The target is a universal stress protein from Fulvivirgaceae, or possibly one domain of it: MIQKVLIPTDFTIESLNTVKYLLNSYPTTTTFDIILFFGFRLPDSTIELMYFSKSRLMDDVSNPEFEEACVYIKKDHVGQIHSLRLDIFTGINMAAFQNYLEANHIERVCVSVKHQLKLPHKRSFNTLPFIYKSGIDIQEVDRSAITEKEYSGGKLI

The starting design is an 84-residue minibinder: GDEARRARLAAELEEAYRELRALKGNSSEFQFDQALAFQLIRVQRRILRRADEAGSVSDETERIFQALKGKLIGEIAYLKRLAQ

In silico complex, binder last:
């Protein structure tokens, strides 16, 4: 059975701790389709829109360390990940967000309560208000996960 | 005339809109480029409405409109490939 999960990212290593928690919380027989996403408002000015490209946007928001971490997570959990991909939500209201969830067949959203998501671009926006008001199942992966013990020899990503 | 030309451009834009709405897909590439194509249409509609209100369009505005139209045509062609 493949579970479809949406996880907000800000292209920091710390935002990927949500993915690691999810994968470590389930048996290796559970398989996931994971969408890492952020909110982005398309340009409205004629000049900005004329010169806009998705590839330039991705160059601006992503980085080699984040990309390498994603590759590592996929290799380390090869049996649990059917797909791990980046996506962009460009809607402007709750109805658009609910349509986005339905179109991607999302079963739940996993969020971190300890990592405050940064805005990776001047036109990016915080999707948490949409997530919490959507009515979808929400898993807060780290509300109590780390407080009793520290692992991996120090600070998490 | 100039008015007839603007009416033809408006009709072509609405045909592109109908074509865009008929395409289906849920890949990340499809969803993003679909949103971009709709945005291009919205901006082009705004240009045509202002031209109709003014009764004319400057050479610069026409050049901008044609650049956006070219970009829209490219996006729709790409979306058709992704929808297959």
């Amino acid at each position: 059975m493949i579970q479809k999960v949406l996880i907000p990212t800000d292209f920091t290593i710390e935002s990927l701790n949500t993915v690691k928690y999810l994968l470590n919380s389930y048996p290796t027989t559970t398989t996931f389709d994971i969408i890492l996403f952020f909110g982005f408002r398309l340009p409205d000015s004629t000049i900005e829109l004329m010169y806009f490209s998705k590839s330039r946007l991705m160059d601006d928001v992503s980085n080699p360390e984040f990309e390498e971490a994603c590759v590592y997570i996929k290799k380390d959990h090869v049996g649990q990940i059917h797909s791990l991909r980046l996506d962009i939500f460009t809607g402007i209201n709750m109805a658009a967000f609910q349509n986005y969830l339905e179109a991607n067949h999302i079963e739940r959203v996993c969020v971190s309560v300890k990592h405050q998501l940064k805005l990776p671009h001047k036109r990016s926006f915080n999707t948490l208000p949409f997530i919490y008001k959507s009515g979808i199942d929400i898993q807060e992966v780290d509300r109590s996960a780390i407080t009793e013990k520290e692992y991996s020899g120090g600070k998490l990503i | 005339g100039d008015e007839a030309r603007r009416a033809r451009l408006a009709a072509e834009l609405e045909e592109a809109y109908r074509e865009l709405r008929a395409l289906k897909g849920n890949s990340s590439e499809f969803q993003f480029d679909q949103a971009l194509a709709f945005q291009l249409i919205r901006v082009q509609r705004r240009i045509l409405r202002r031209a109709d209100e003014a009764g004319s369009v400057s050479d610069e505005t026409e050049r901008i409109f044609q650049a956006l139209k070219g970009k829209l045509i490219g996006e729709i062609a790409y979306l058709k490939r992704l929808a297959q």

The target site combines a hydrophobic patch (Leu42, Leu49, Met50, Phe52, Ile88) with polar residues including Asp44, Thr46, Lys54, Asp87 and Asn104. The binder meets it with helices 2 and 3. All structures and binding changes here are computed predictions, not observations. Each mutant is built on and compared with the incumbent, the best design so far.

## Mutant 1

Substituting phenylalanine 32 to valine and isoleucine 47 to lysine, both in helix 2, gives a large predicted loss. Phe32 rests against target Leu42, Phe52, Lys54, Ile88 and Thr90, whereas valine only grazes the last three, probably leaving this hollow underfilled. Position 47 stays at the fringe of target Thr46. Neither substitution is kept.

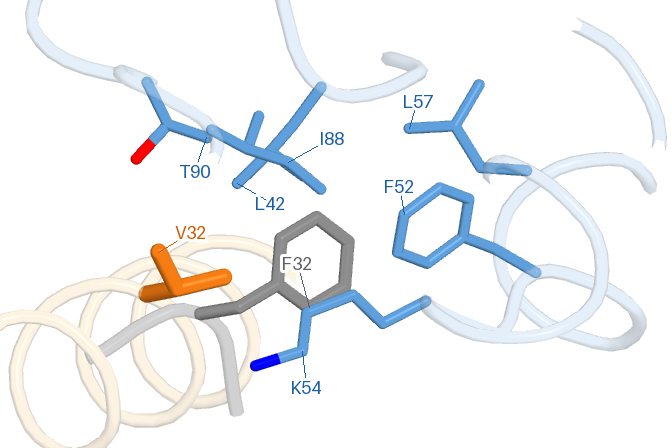
Phenylalanine 32 to valine near target Leu42, Phe52 and Ile88, with the old side chain gray, the new one orange and target residues blue. Throughout, dashed lines are the polar contacts of just the one model drawn; the text follows the consensus of the predictions, so the two can differ.

## Mutant 2

With phenylalanine 32 to methionine and leucine 40 to alanine, predicted binding is much weaker. The complex cannot be placed reliably, so new contacts are unknown. Losing the ring and shortening the side chain that covers target Leu49 may both cost hydrophobic packing. The incumbent stands.

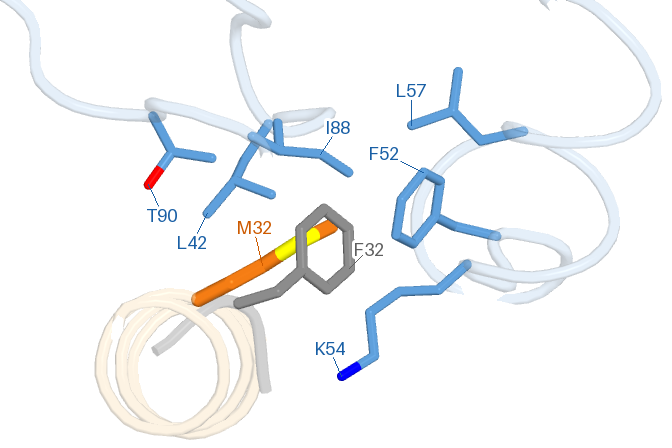
Phenylalanine 32 to methionine, with target Leu42, Phe52 and Ile88.

## Mutant 3

The modelled interface deteriorates sharply with glutamine 31 to glutamate and leucine 68 to valine. Position 31 loses its hydrogen bond to target Asn104, and the shorter Val68, in helix 3, only brushes target Thr46 and Met50, where leucine packed on the latter. The binder shifts, also breaking the salt bridge from Arg46 to target Asp44. Both substitutions are dropped.

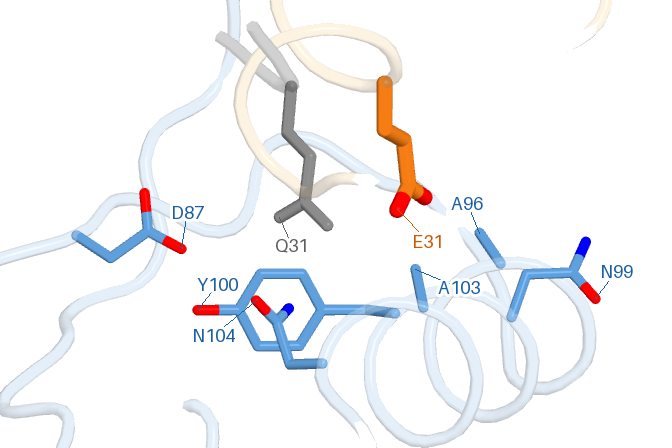
Glutamine 31 to glutamate, with target Tyr100, Ala103 and Asn104.

## Mutant 4

Combining leucine 36 to arginine with alanine 67 to isoleucine is computed to be highly unfavorable. No dependable binding mode emerges. Leu36 lies against target Phe52, where a charge may be poorly tolerated, and isoleucine adds bulk beside target Met50. The starting design remains the incumbent.

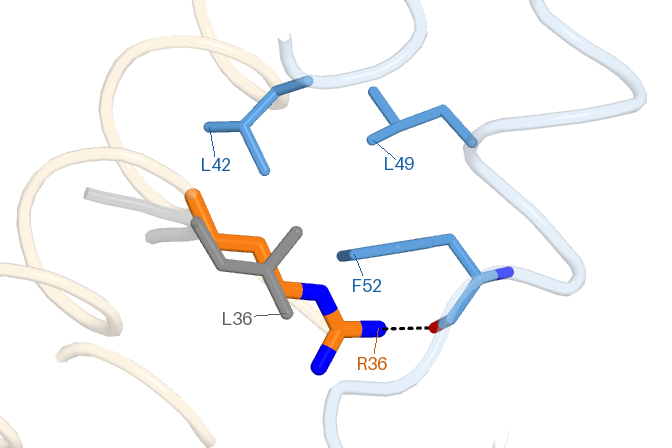
Leucine 36 to arginine, with target Leu42, Leu49 and Phe52.

## Mutant 5

Serine 28 to histidine, together with isoleucine 73 to leucine, yields a predicted gain. Serine contacts target Asp87, while the larger histidine also reaches Arg85 on the same strand. That wider coverage may explain the gain, although Ala67 loses contact with target Met50. Position 73 has no persistent target contact either way, and its share is unknown. This mutant becomes the incumbent.

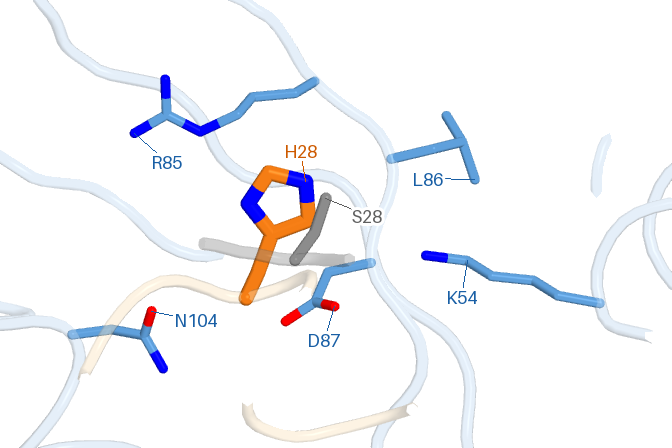
Serine 28 to histidine, with target Arg85 and Asp87.

## Mutant 6

Leucine 40 to tyrosine and isoleucine 64 to glutamate leave predicted binding essentially unchanged. Tyr40 still covers target Leu49. In helix 3, Glu64 packs against and hydrogen-bonds to target Thr46, which isoleucine hardly reached. However, Gln39 and Arg46 lose side-chain bonds to target Asp44, and Lys71 loses its bond to the target Phe52 backbone, possibly cancelling any benefit. The pair is not adopted.

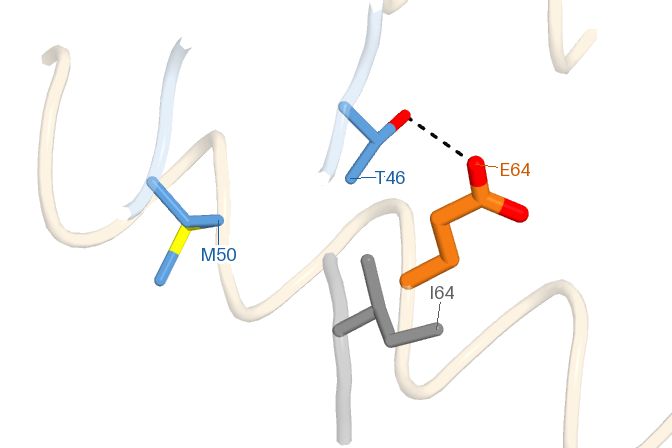
Isoleucine 64 to glutamate, with target Thr46 and Met50.

## Mutant 7

A large predicted loss follows asparagine 26 to tyrosine and phenylalanine 32 to arginine. Arg32 forms a salt bridge with target Asp87, but gives up most of the ring's packing and brings a positive charge close to target Lys54. The bridge seems a poor exchange for hydrophobic contact. Position 26, in a loop, remains peripheral. Neither is retained.

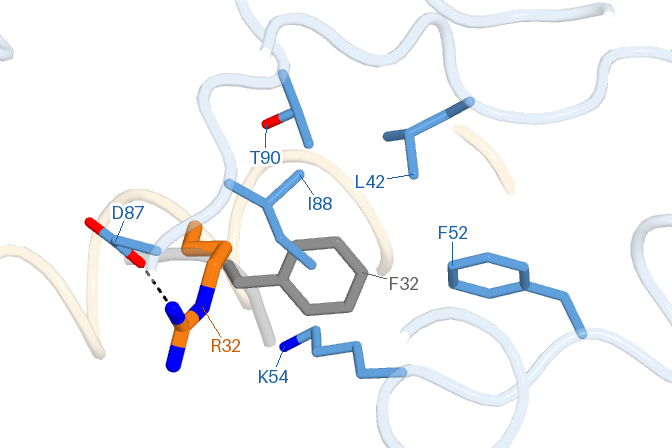
Phenylalanine 32 to arginine, with target Phe52, Lys54 and Asp87.

## Mutant 8

Predicted binding is weaker with leucine 40 to glutamine and arginine 46 to lysine. Gln40 maintains contact with target Leu49. Arg46 binds both the side chain and backbone of target Asp44, which Lys46 scarcely reaches, suggesting that charge alone cannot replace arginine's length and multiple hydrogen-bond donors. The incumbent holds.

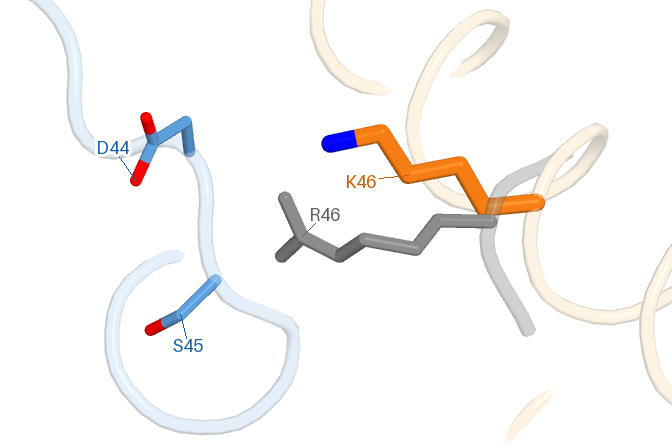
Arginine 46 to lysine, with target Asp44 and Ser45.

## Mutant 9

The pairing of glutamate 29 to histidine and arginine 46 to methionine is computed to be unfavorable. Methionine cannot replace arginine's polar bonds and makes no lasting target contact, and Gln39 again loses its bond to target Asp44. Position 29 merely trades a glancing contact with target Lys54 for one with Arg85. Both are discarded.

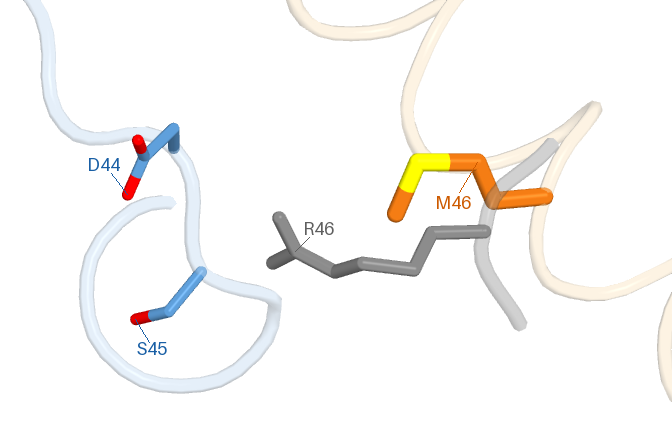
Arginine 46 to methionine, with target Asp44 and Ser45.

## Mutant 10

For glutamate 29 to arginine with valine 43 to tyrosine, the predicted loss is large. The binder's placement is uncertain. Tyrosine may be too bulky where valine fits against target Thr46 and Leu49, and Arg29 could repel target Lys54. The incumbent is unchanged.

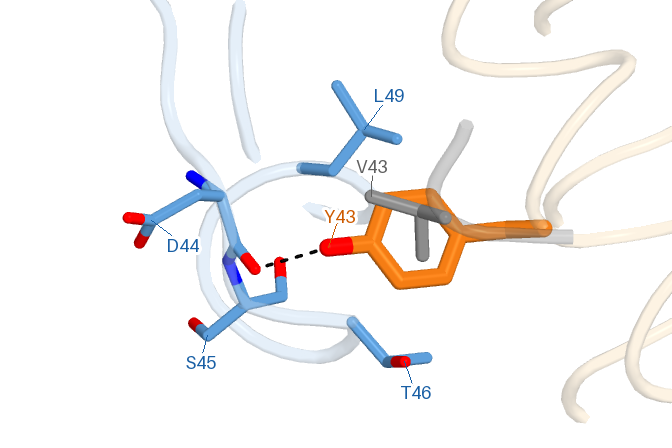
Valine 43 to tyrosine, with target Thr46 and Leu49.

## Mutant 11

The modelled interface improves with aspartate 33 to tyrosine and isoleucine 64 to glutamate. Tyr33, in helix 2, lies against target Lys54, whereas aspartate had no stable contact, and Glu29 now forms a salt bridge with that lysine. Glu64 again hydrogen-bonds to target Thr46. Ala67 regains target Met50, and Lys71 adds a bond to the target Leu49 backbone. Mutant 6 also carried Glu64 without a net gain, so Tyr33 may matter, but neither is tested alone. Both enter the incumbent.

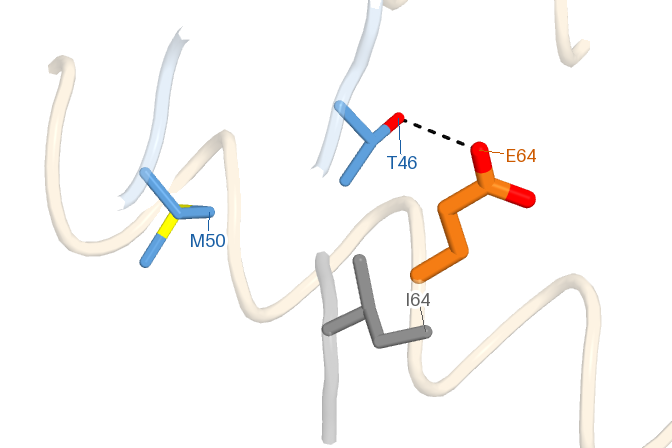
Isoleucine 64 to glutamate, with target Thr46 and Met50.

## Mutant 12

Glycine 70 to alanine and lysine 71 to asparagine weaken predicted binding. Lys71 extends from helix 3 across target Leu49 and Met50 and hydrogen-bonds to the backbone of target Leu49 and Phe52. Asparagine appears too short to do either well. Position 70 stays off the interface. Neither is carried forward.

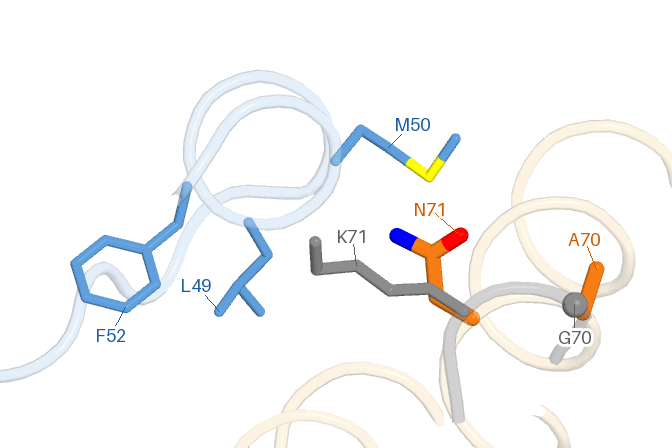
Lysine 71 to asparagine and glycine 70 to alanine, with target Leu49, Met50 and Phe52.

## Mutant 13

Changing glutamate 64 to arginine and leucine 68 to glutamine is computed to be strongly unfavorable. No reliable arrangement is found. Plausibly, arginine cannot accept a hydrogen bond from target Thr46 as glutamate can, and glutamine is too polar for Leu68's place against target Leu49 and Met50. The incumbent stays.

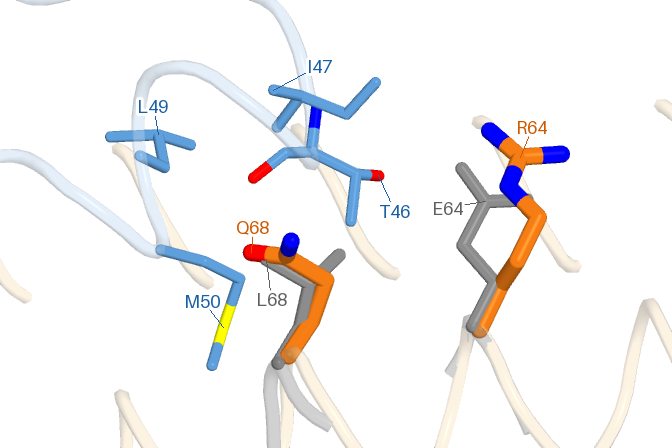
Leucine 68 to glutamine and glutamate 64 to arginine, overlaid on the earlier design's pose, with target Thr46, Leu49 and Met50.

## Mutant 14

Phenylalanine 32 to tyrosine plus alanine 67 to leucine produces a predicted loss. Tyr32 keeps target Lys54, Ile88 and Thr90 but loses Leu42 and Phe52, perhaps because its hydroxyl repositions the ring. Leu67 contacts target Met50, but Leu68 no longer does, and Lys71 loses its bond to the target Leu49 backbone. The pair is set aside.

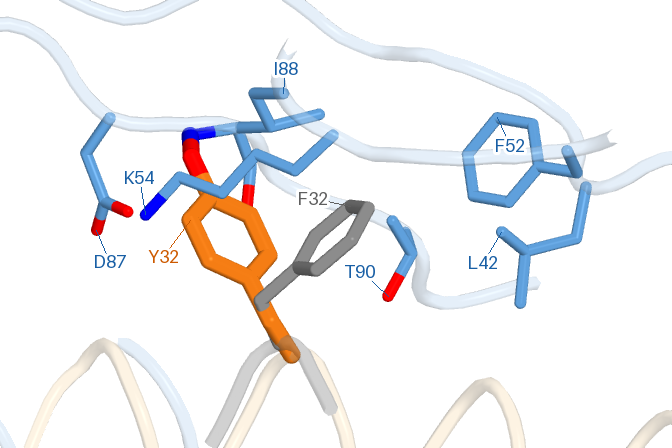
Phenylalanine 32 to tyrosine, with target Leu42, Phe52, Lys54 and Ile88.

## Mutant 15

Predicted binding is far weaker after leucine 36 to methionine and glutamine 39 to phenylalanine. The pose is too uncertain to assign contacts. Gln39 packs between target Leu42 and Leu49 and hydrogen-bonds to the target Pro43 backbone, a bond phenylalanine cannot make. Methionine may also fit target Phe52 less well. Neither is kept.

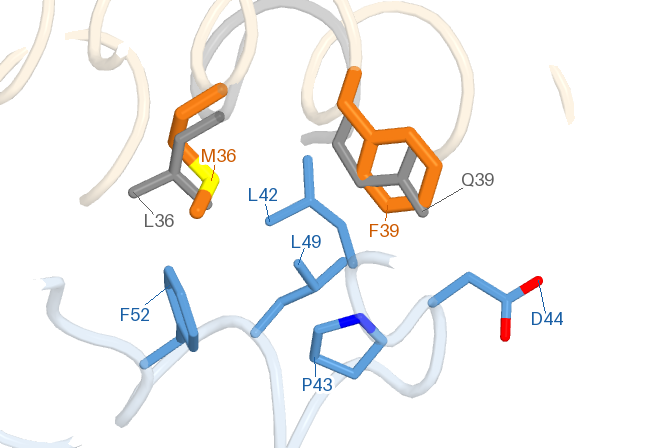
Glutamine 39 to phenylalanine and leucine 36 to methionine, with target Leu42, Pro43, Leu49 and Phe52.

## Mutant 16

With glutamine 39 to leucine and lysine 71 to arginine, the modelled interface deteriorates greatly. Leu39 preserves the packing but lacks the bond to target Pro43. Arg71 keeps both backbone bonds and loses packing on target Leu49. These modest differences do not fully explain so large an effect. The incumbent remains.

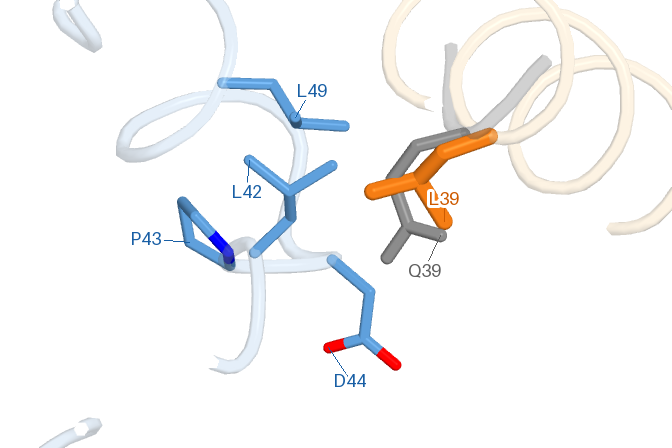
Glutamine 39 to leucine, with target Leu42, Pro43 and Leu49.

## Mutant 17

Arginine 46 to histidine and lysine 71 to leucine bring a large predicted loss. His46 falls away from target Asp44, and Leu71 retains only packing on target Met50, so both positions forfeit their bonds to the target backbone. Ala67 and Leu68 also lose target Met50, suggesting that helix 3 sits less snugly. Both are rejected.

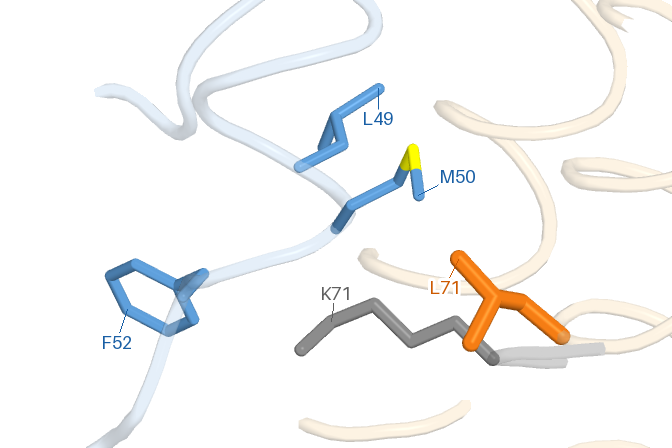
Lysine 71 to leucine, with target Leu49, Met50 and Phe52.

## The resulting design

The best design overall is mutant 11: GDEARRARLAAELEEAYRELRALKGNSHEFQFYQALAFQLIRVQRRILRRADEAGSVSDETEREFQALKGKLLGEIAYLKRLAQ

It carries His28, Tyr33, Glu64 and Leu73. Its predicted binding is stronger than that of the starting design, and its interface is modelled with confidence.

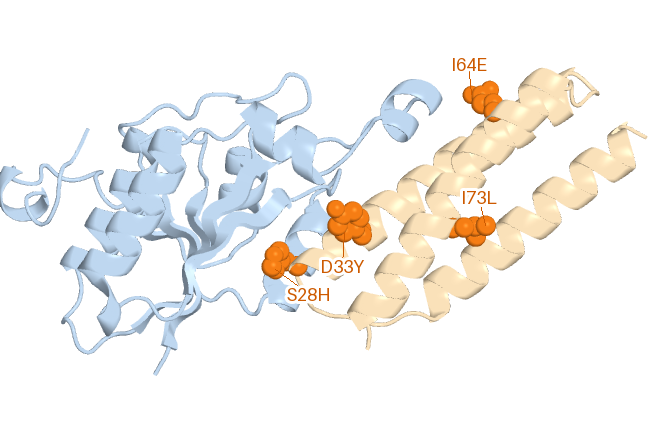
The final complex, with the target pale blue, the binder pale orange and side chains that differ from the start as orange spheres.

## What the target wants

Because substitutions come in pairs, individual preferences are inferences. The predictions favor a hydrophobic center: phenylalanine at binder position 32 against target Leu42, Phe52 and Ile88, with Leu36, Leu40, Val43, Ala67 and Leu68 covering target Leu49, Met50 and Phe52. Around it they favor long hydrogen-bond donors that reach the target backbone: Gln39 to Pro43, Arg46 to Asp44, and Lys71 to Leu49 and Phe52. At the edges, they favor binder His28 against target Arg85 and Asp87, binder Glu29 and Tyr33 beside target Lys54, and binder Glu64 at target Thr46.

The predictions argue against replacing Phe32, even with tyrosine, and against shortening or swapping out the three donors. Positive charge near target Lys54, extra bulk at binder positions 43 and 67, and a smaller or polar side chain at 68 also appear best avoided.